# Fitting a nanobody to the helical face of a sulfur relay protein

The surface this nanobody covers is almost all helix, with aromatic side chains lying among charged and polar ones. It belongs to the target, a TusE/DsrC/DsvC family sulfur relay protein from Pseudomonadota.

Target sequence: MSEARATADTLLIEGTEYRLDQGGYLLDSSCWTKGFAEAMAVKESLQLNPEHWQLIEFARNHYFRYDDTPAMRVLVKWTRKQFGNENGNSRYLYRLFPEGPGKQLSLLAGLPKPVSCI

Starting nanobody: QVQLVESGGGSVQAGGSLRLSCAASGKGFQSMYIGWFRQAPGKEREGVAALSWITGRKYYADSVKGRFTVSLDNAKNTVYLQMNSLKPEDTALYYCAAAYGPDGGELNPSEYDYWGQGTQVTVSA

The two are predicted to dock like this:
Amino acid sequence: MSEARATADTLLIEGTEYRLDQGGYLLDSSCWTKGFAEAMAVKESLQLNPEHWQLIEFARNHYFRYDDTPAMRVLVKWTRKQFGNENGNSRYLYRLFPEGPGKQLSLLAGLPKPVSCI
Amino acid sequence: QVQLVESGGGSVQAGGSLRLSCAASGKGFQSMYIGWFRQAPGKEREGVAALSWITGRKYYADSVKGRFTVSLDNAKNTVYLQMNSLKPEDTALYYCAAAYGPDGGELNPSEYDYWGQGTQVTVSA
């Protein structure tokens, strides 16, 4: 019997069930897999490239180190360091995540809904 | 908590090969870097190779490039270090270690949080 939370959804991938909250975010971030990220990318109409995977890795590492999803300023600073100064801006992040970098990154990375606006 | 268990160490003649295994268990290791480190008697622990679990990106010390290969078996939650063309200078206690994103210090032991107990590799001339 699932926990008494408001409407939980599930995502079934290759026989594995992933439980989601009402917003579609993965309930247990420790159950995340690359297959989950790939299925979520299809739902988000994204084609994941190496930069997406590096940002997913960063966001997950940040979450498990600090118990918090990375804020937009943190993402921009990291992106500048990793992808160069011309890409260290929110415009570049919106090219990777057109429906919102904070939202889409957390969906793909299996992290909780971002607590605050970008 | 992440637990790491190394295996596959032993004695081999120069020119030989060994495969080390690092079996990972616990929570969160599938988001980590797994690094291989070694320490010879009287020397500081040094990075040998590392692999990002998420991106598959691999890192090698210059001294082992072309001879050592790091790889991942997701089904077994195990990272391997294939060591070919072994030299007496490769003799050391080998450790695997794990950390969330060492960010430029992928071969730096001070960036790693979880450590195995080590497995001995001895290469005779």

All structures and outcomes here come from computer prediction, with no assay behind them. Residues are numbered sequentially along each chain, without an antibody numbering scheme.

At the start, the binder's Y33 in CDR1 and S52, I54 and T55 in CDR2 gathered around the target's E57, while its CDR3 reached the target's F64, R65 and K81. Every swap below was made in the binder, on the best design so far.

## CDR3 and the target's basic residues

The first mutant, A99D/D103N, scored about level with the starting design and was not kept. In CDR3, A99 had only grazed the target's R65, whereas D99 formed a salt bridge with it, and the binder's G101 added a backbone hydrogen bond. Neutral N103, however, gave up the salt bridge to the target's K81. The gains and the loss may have cancelled.

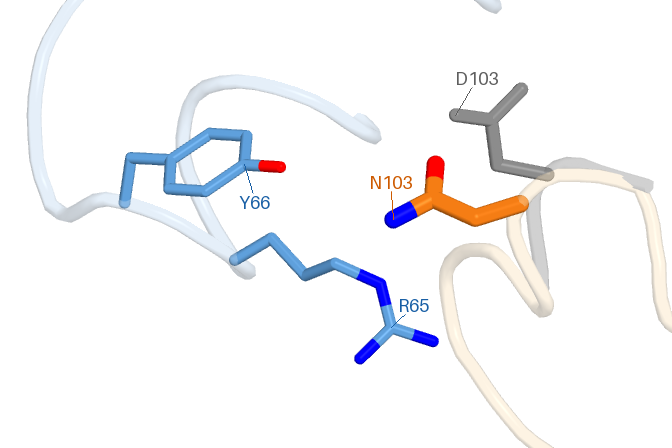
D103N near the target's R65 and Y66, with the old binder overlaid on the new pose; close-ups show old side chains in gray, new ones in orange and target residues in blue. The close-ups each come from a single predicted structure, whose polar contacts are dashed; the discussion ignores those that don't recur across predictions.

## Around the target's E57 and F64

With I54Y in CDR2, the modelled interaction became far weaker. The isoleucine had rested against the target's W32 and E57, its backbone hydrogen-bonded to K34. With tyrosine, the binder could not be placed reliably, so a poor fit for the long, polar-tipped ring is only an inference.

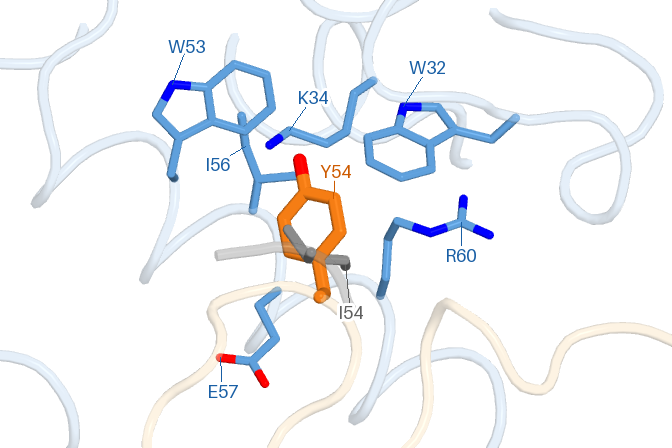
I54Y among the target's W32, K34, W53, E57 and R60.

S52G/Y100W was a better predicted binder and became the best design so far. Glycine removed the serine's hydrogen bond to the target's E57, but the binder's T55 now bonded to that glutamate through both backbone and side chain, and the binder's R57 met the target's Q54. In CDR3, W100 lay against the target's F64 as tyrosine had, though without the backbone bond to R65 in this model. Extra room in CDR2 or a broader ring in CDR3 could have helped; the pair does not tell us which.

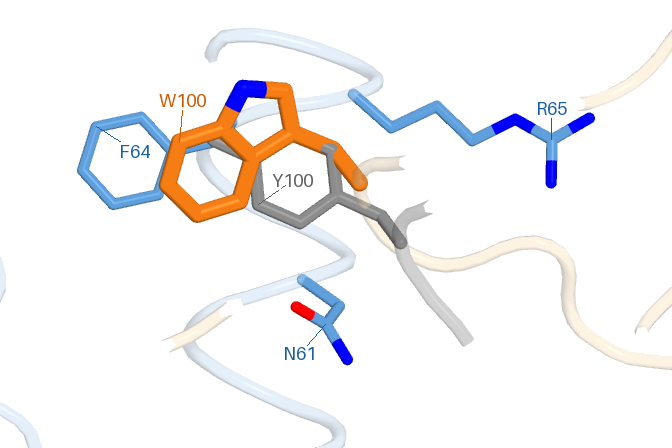
Y100W beside the target's N61, F64 and R65.

The predicted effect of Q30D/Y33W, both in CDR1, was positive, and the pair was carried forward. Binder position 30 had no consistent contact with the target before or after. Tryptophan at 33 did what tyrosine had done, leaning on the target's E57 and hydrogen-bonding to it. Both rings offer a flat face and a hydrogen-bond donor, but these unchanged contacts do not explain the gain.

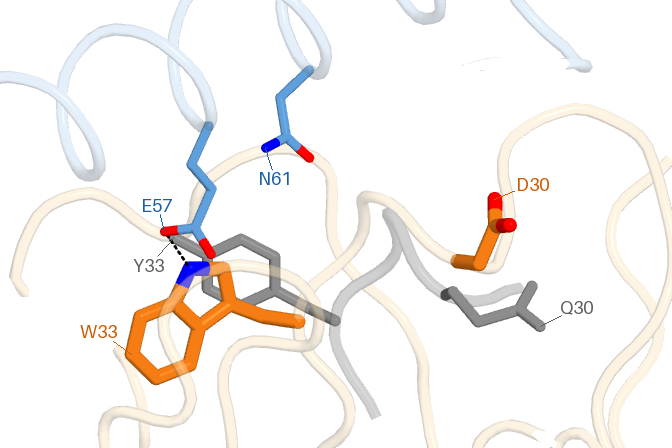
Y33W and Q30D, with the target's E57 and N61.

## From the target's S30 and W32 across to W78

G28R/G101Y scored below the best design so far and was dropped. In CDR1, G28 had just brushed the target's F64, while R28 lay against it and hydrogen-bonded to the target's S30. In CDR3, Y101 traded the glycine's backbone bond to the target's N61 for contact with F58 and W78. This mutant alone could not show which swap was responsible.

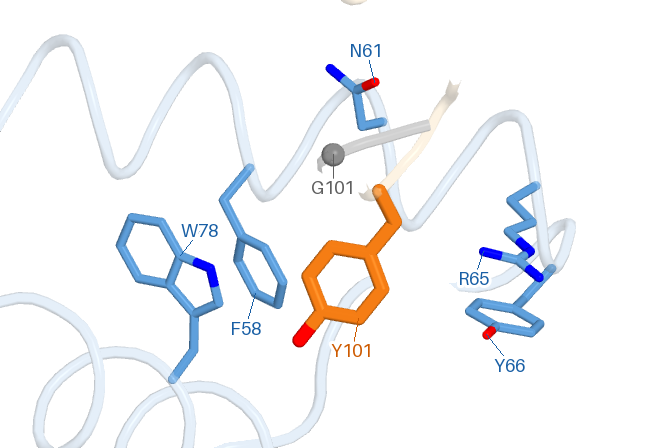
G101Y with the target's F58, N61, R65, Y66 and W78.

I54D was predicted to be severely damaging. By now the binder's I54 touched the target's R60 as well as W32 and E57, and the aspartate left no trustworthy model of the complex. It removes hydrophobic surface and would put a negative charge beside a glutamate. Taken with the tyrosine result, this suggests a site that suits a compact, nonpolar side chain.

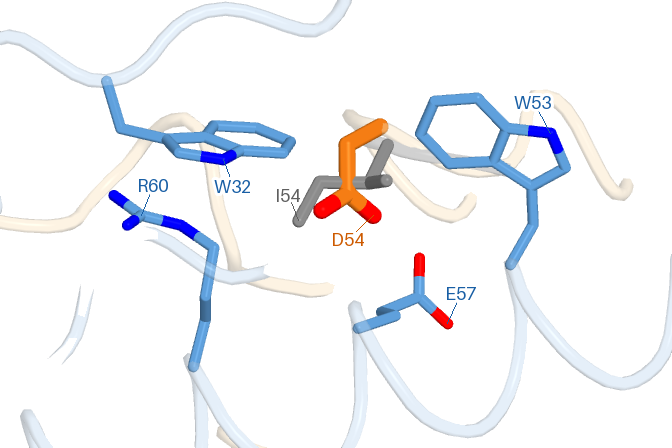
I54D overlaid on the earlier design's pose, near the target's W32, W53, E57 and R60.

G28R by itself made the modelled interaction stronger, and it was kept. The arginine again bonded to the target's S30 and lay along F64, and the binder's I54 gained a backbone bond to the target's E57. Arginine's long chain can cover an aromatic ring while its tip finds a polar partner, which glycine cannot do. The result also points to G101Y as the liability in the earlier pair.

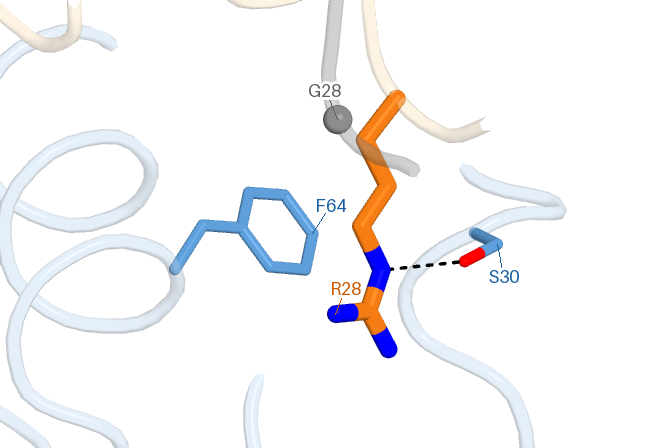
G28R with the target's S30 and F64.

## CDR3 along the target's N61 helix

R57I/G101W was a much poorer predicted binder. At binder position 57 in CDR2, isoleucine touched the target's Q54 just as arginine had. W101 pressed against the target's F58, N61 and W78 but lost the glycine's backbone bond to N61. Two hydrogen bonds present in the best design so far also disappeared: from the binder's W100 backbone to the target's R65, and from the binder's D103 to the target's W78.

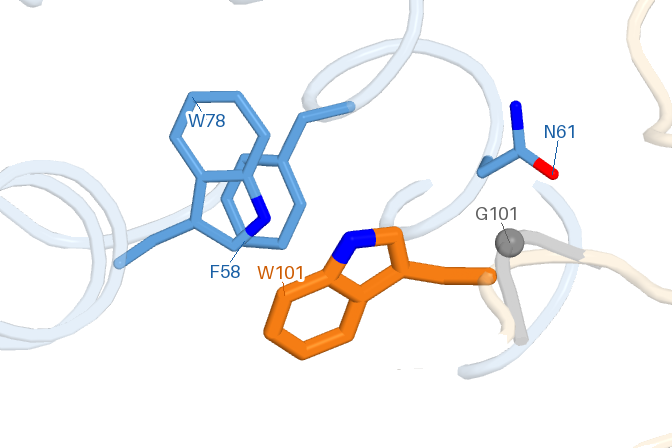
G101W, in the double mutant, beside the target's F58, N61 and W78.

G101W alone also had a strongly negative predicted effect, so R57I was not needed to explain the previous drop. The ring contacted the target's F58, Y66 and W78. The same bonds to R65 and W78 vanished, and the backbone bond to N61 passed from binder position 101 to W100. An aromatic ring at 101 finds aromatic partners, but probably at the cost of how the loop sits.

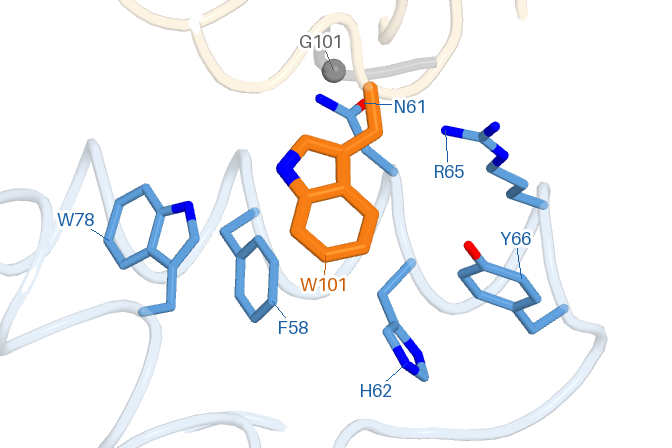
G101W, as a single swap, among the target's F58, N61, H62, R65, Y66 and W78.

Next door, P102F weakened the modelled interaction. Neither proline nor phenylalanine held a lasting contact with the target, yet the binder's W100 and D103 again lost their bonds to the target's R65 and W78. Proline restricts the backbone, so it may have been helping to shape CDR3.

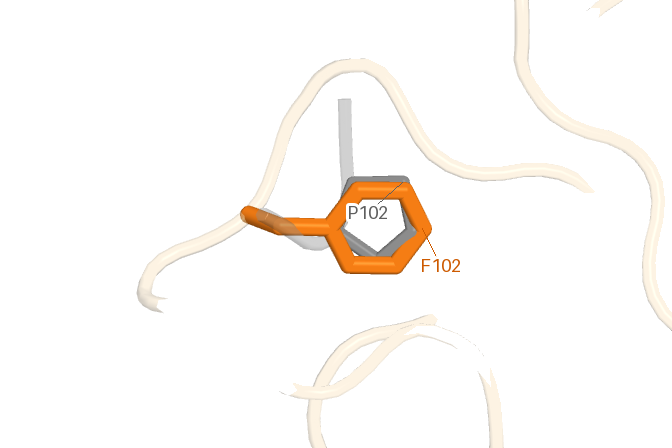
P102F, with no target residue close enough to be drawn.

G101K was predicted to be advantageous and joined the best design so far. Lysine kept the glycine's backbone bond to the target's N61, and the binder's P102 now settled against the target's F58, H62 and R65. The bonds to R65 and W78 were lost here too, as was the one from the binder's W33 to the target's E57, so none of them appears essential. A flexible side chain may let the loop seat its proline while preserving the bond from position 101 that both rings gave up.

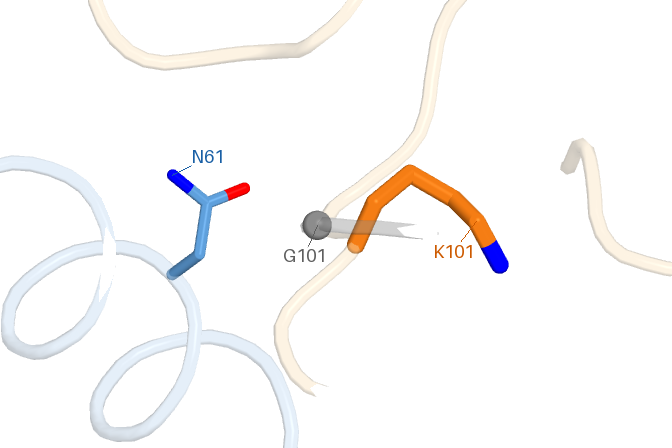
G101K beside the target's N61.

## The binder's nonpolar contacts

W33L/I54T scored far below the best design so far, and its placement on the target was uncertain. The binder's W33 had covered the target's E57, while its I54 had touched the target's W32, W53, E57 and R60, with backbone bonds to K34 and E57. Both replacements are smaller and threonine is polar, so lost nonpolar surface is a plausible cause, though neither swap can be singled out.

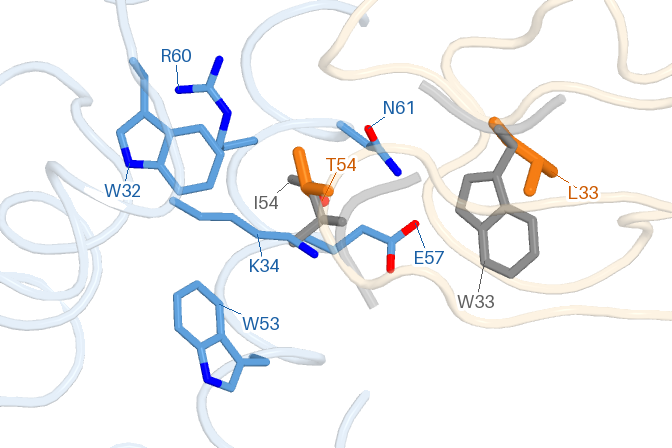
W33L and I54T with the target's W32, K34, W53, E57, R60 and N61.

For W33R, the predicted effect was heavily negative. Arginine might seem a natural partner for the target's E57, but it left the tryptophan's place against that residue and only skimmed N61. The binder's R57 lost its salt bridge to E57, K101 its bond to the target's N61, and P102 its contact with R65. New contacts with the target's Q54 and W78 did not compensate. A ring appears to serve binder position 33 better than a complementary charge.

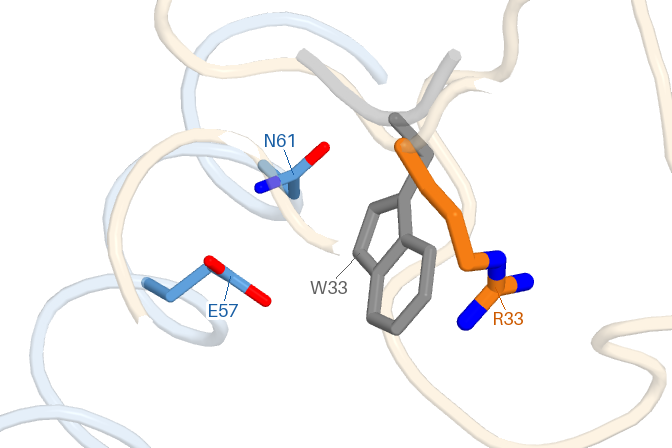
W33R near the target's E57 and N61.

W100V made a far poorer predicted binder. Valine touched the same target residues as tryptophan, N61, F64 and R65, and added a backbone bond to R65, while the binder's D103 regained its salt bridge to the target's K81. Farther away, the binder's R28 slipped off the target's S30, and its I54 and R57 lost their backbone bond and salt bridge to E57. The large ring may position the whole binder in a way valine cannot.

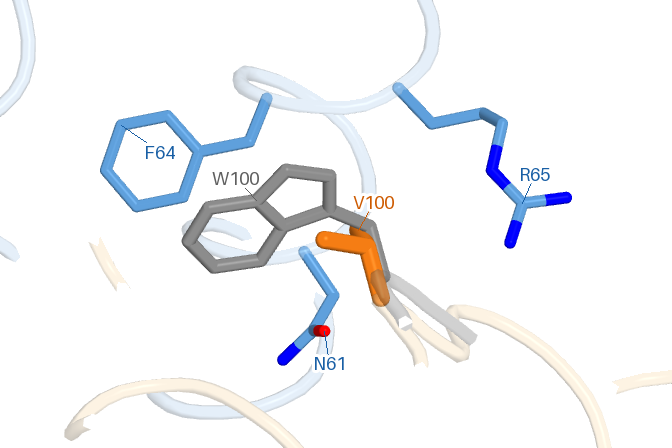
W100V with the target's N61, F64 and R65.

## The binder's small residues

S31I/G52Y was predicted to be very damaging and yielded no dependable placement. In CDR1, S31 had hydrogen-bonded to the target's R60 and, through its backbone, to N61. In CDR2, G52 had made only slight contact with the target's E57. Isoleucine has no hydroxyl to offer, and tyrosine may crowd a position that had accepted serine and glycine. Either could be the cause.

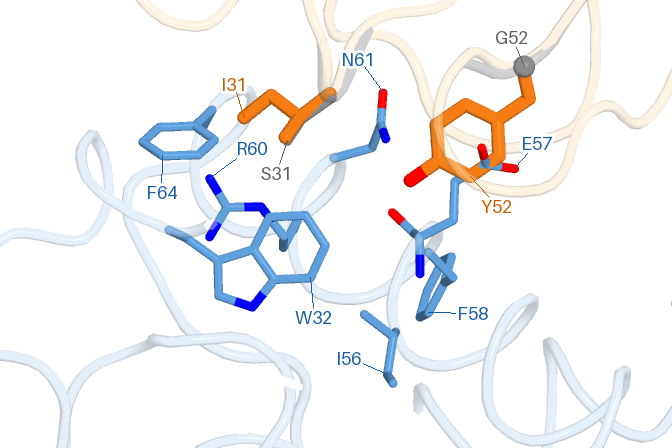
S31I and G52Y overlaid on the earlier design's pose, near the target's W32, E57, F58, R60, N61 and F64.

## What this surface asks of a binder

The best design overall carried G28R/Q30D/Y33W/S52G/Y100W/G101K. It was a far better predicted binder than the starting nanobody, with a confidently modelled interface.

Final sequence: QVQLVESGGGSVQAGGSLRLSCAASGKRFDSMWIGWFRQAPGKEREGVAALGWITGRKYYADSVKGRFTVSLDNAKNTVYLQMNSLKPEDTALYYCAAAWKPDGGELNPSEYDYWGQGTQVTVSA

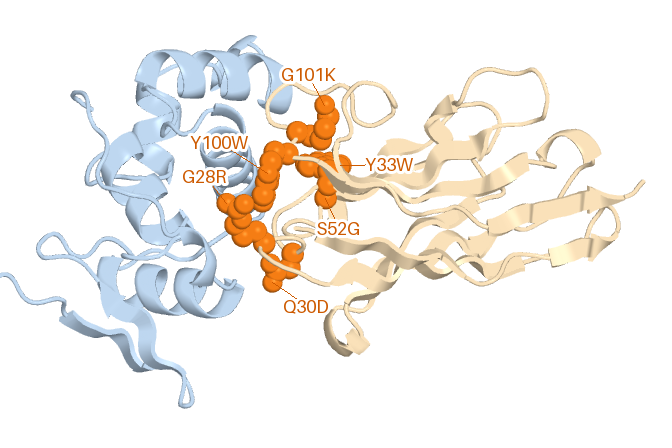
The final complex, with the target in pale blue, the binder in pale orange and side chains that differ from the start as orange spheres.

The predictions favor a binder that surrounds the target's E57, with an aromatic ring at binder position 33, hydrogen bonds from T55 and a salt bridge from R57. Isoleucine at binder position 54 suits the adjoining patch formed by the target's W32, W53 and R60. Small residues at binder positions 31 and 52 also appear suitable, although those were changed only in pairs.

Around the target's F64, the models favor a large aromatic at binder position 100 and arginine at 28. Further along CDR3, they favor lysine at 101, its backbone bonded to the target's N61, followed by proline against the target's F58, H62 and R65.

The swaps to avoid, by these predictions, are aromatic rings at binder positions 101 and 102, tyrosine or aspartate at 54, arginine at 33 and valine at 100. Extra contacts at one position were a poor guide, since what the rest of the interface gained or lost often seemed to matter more.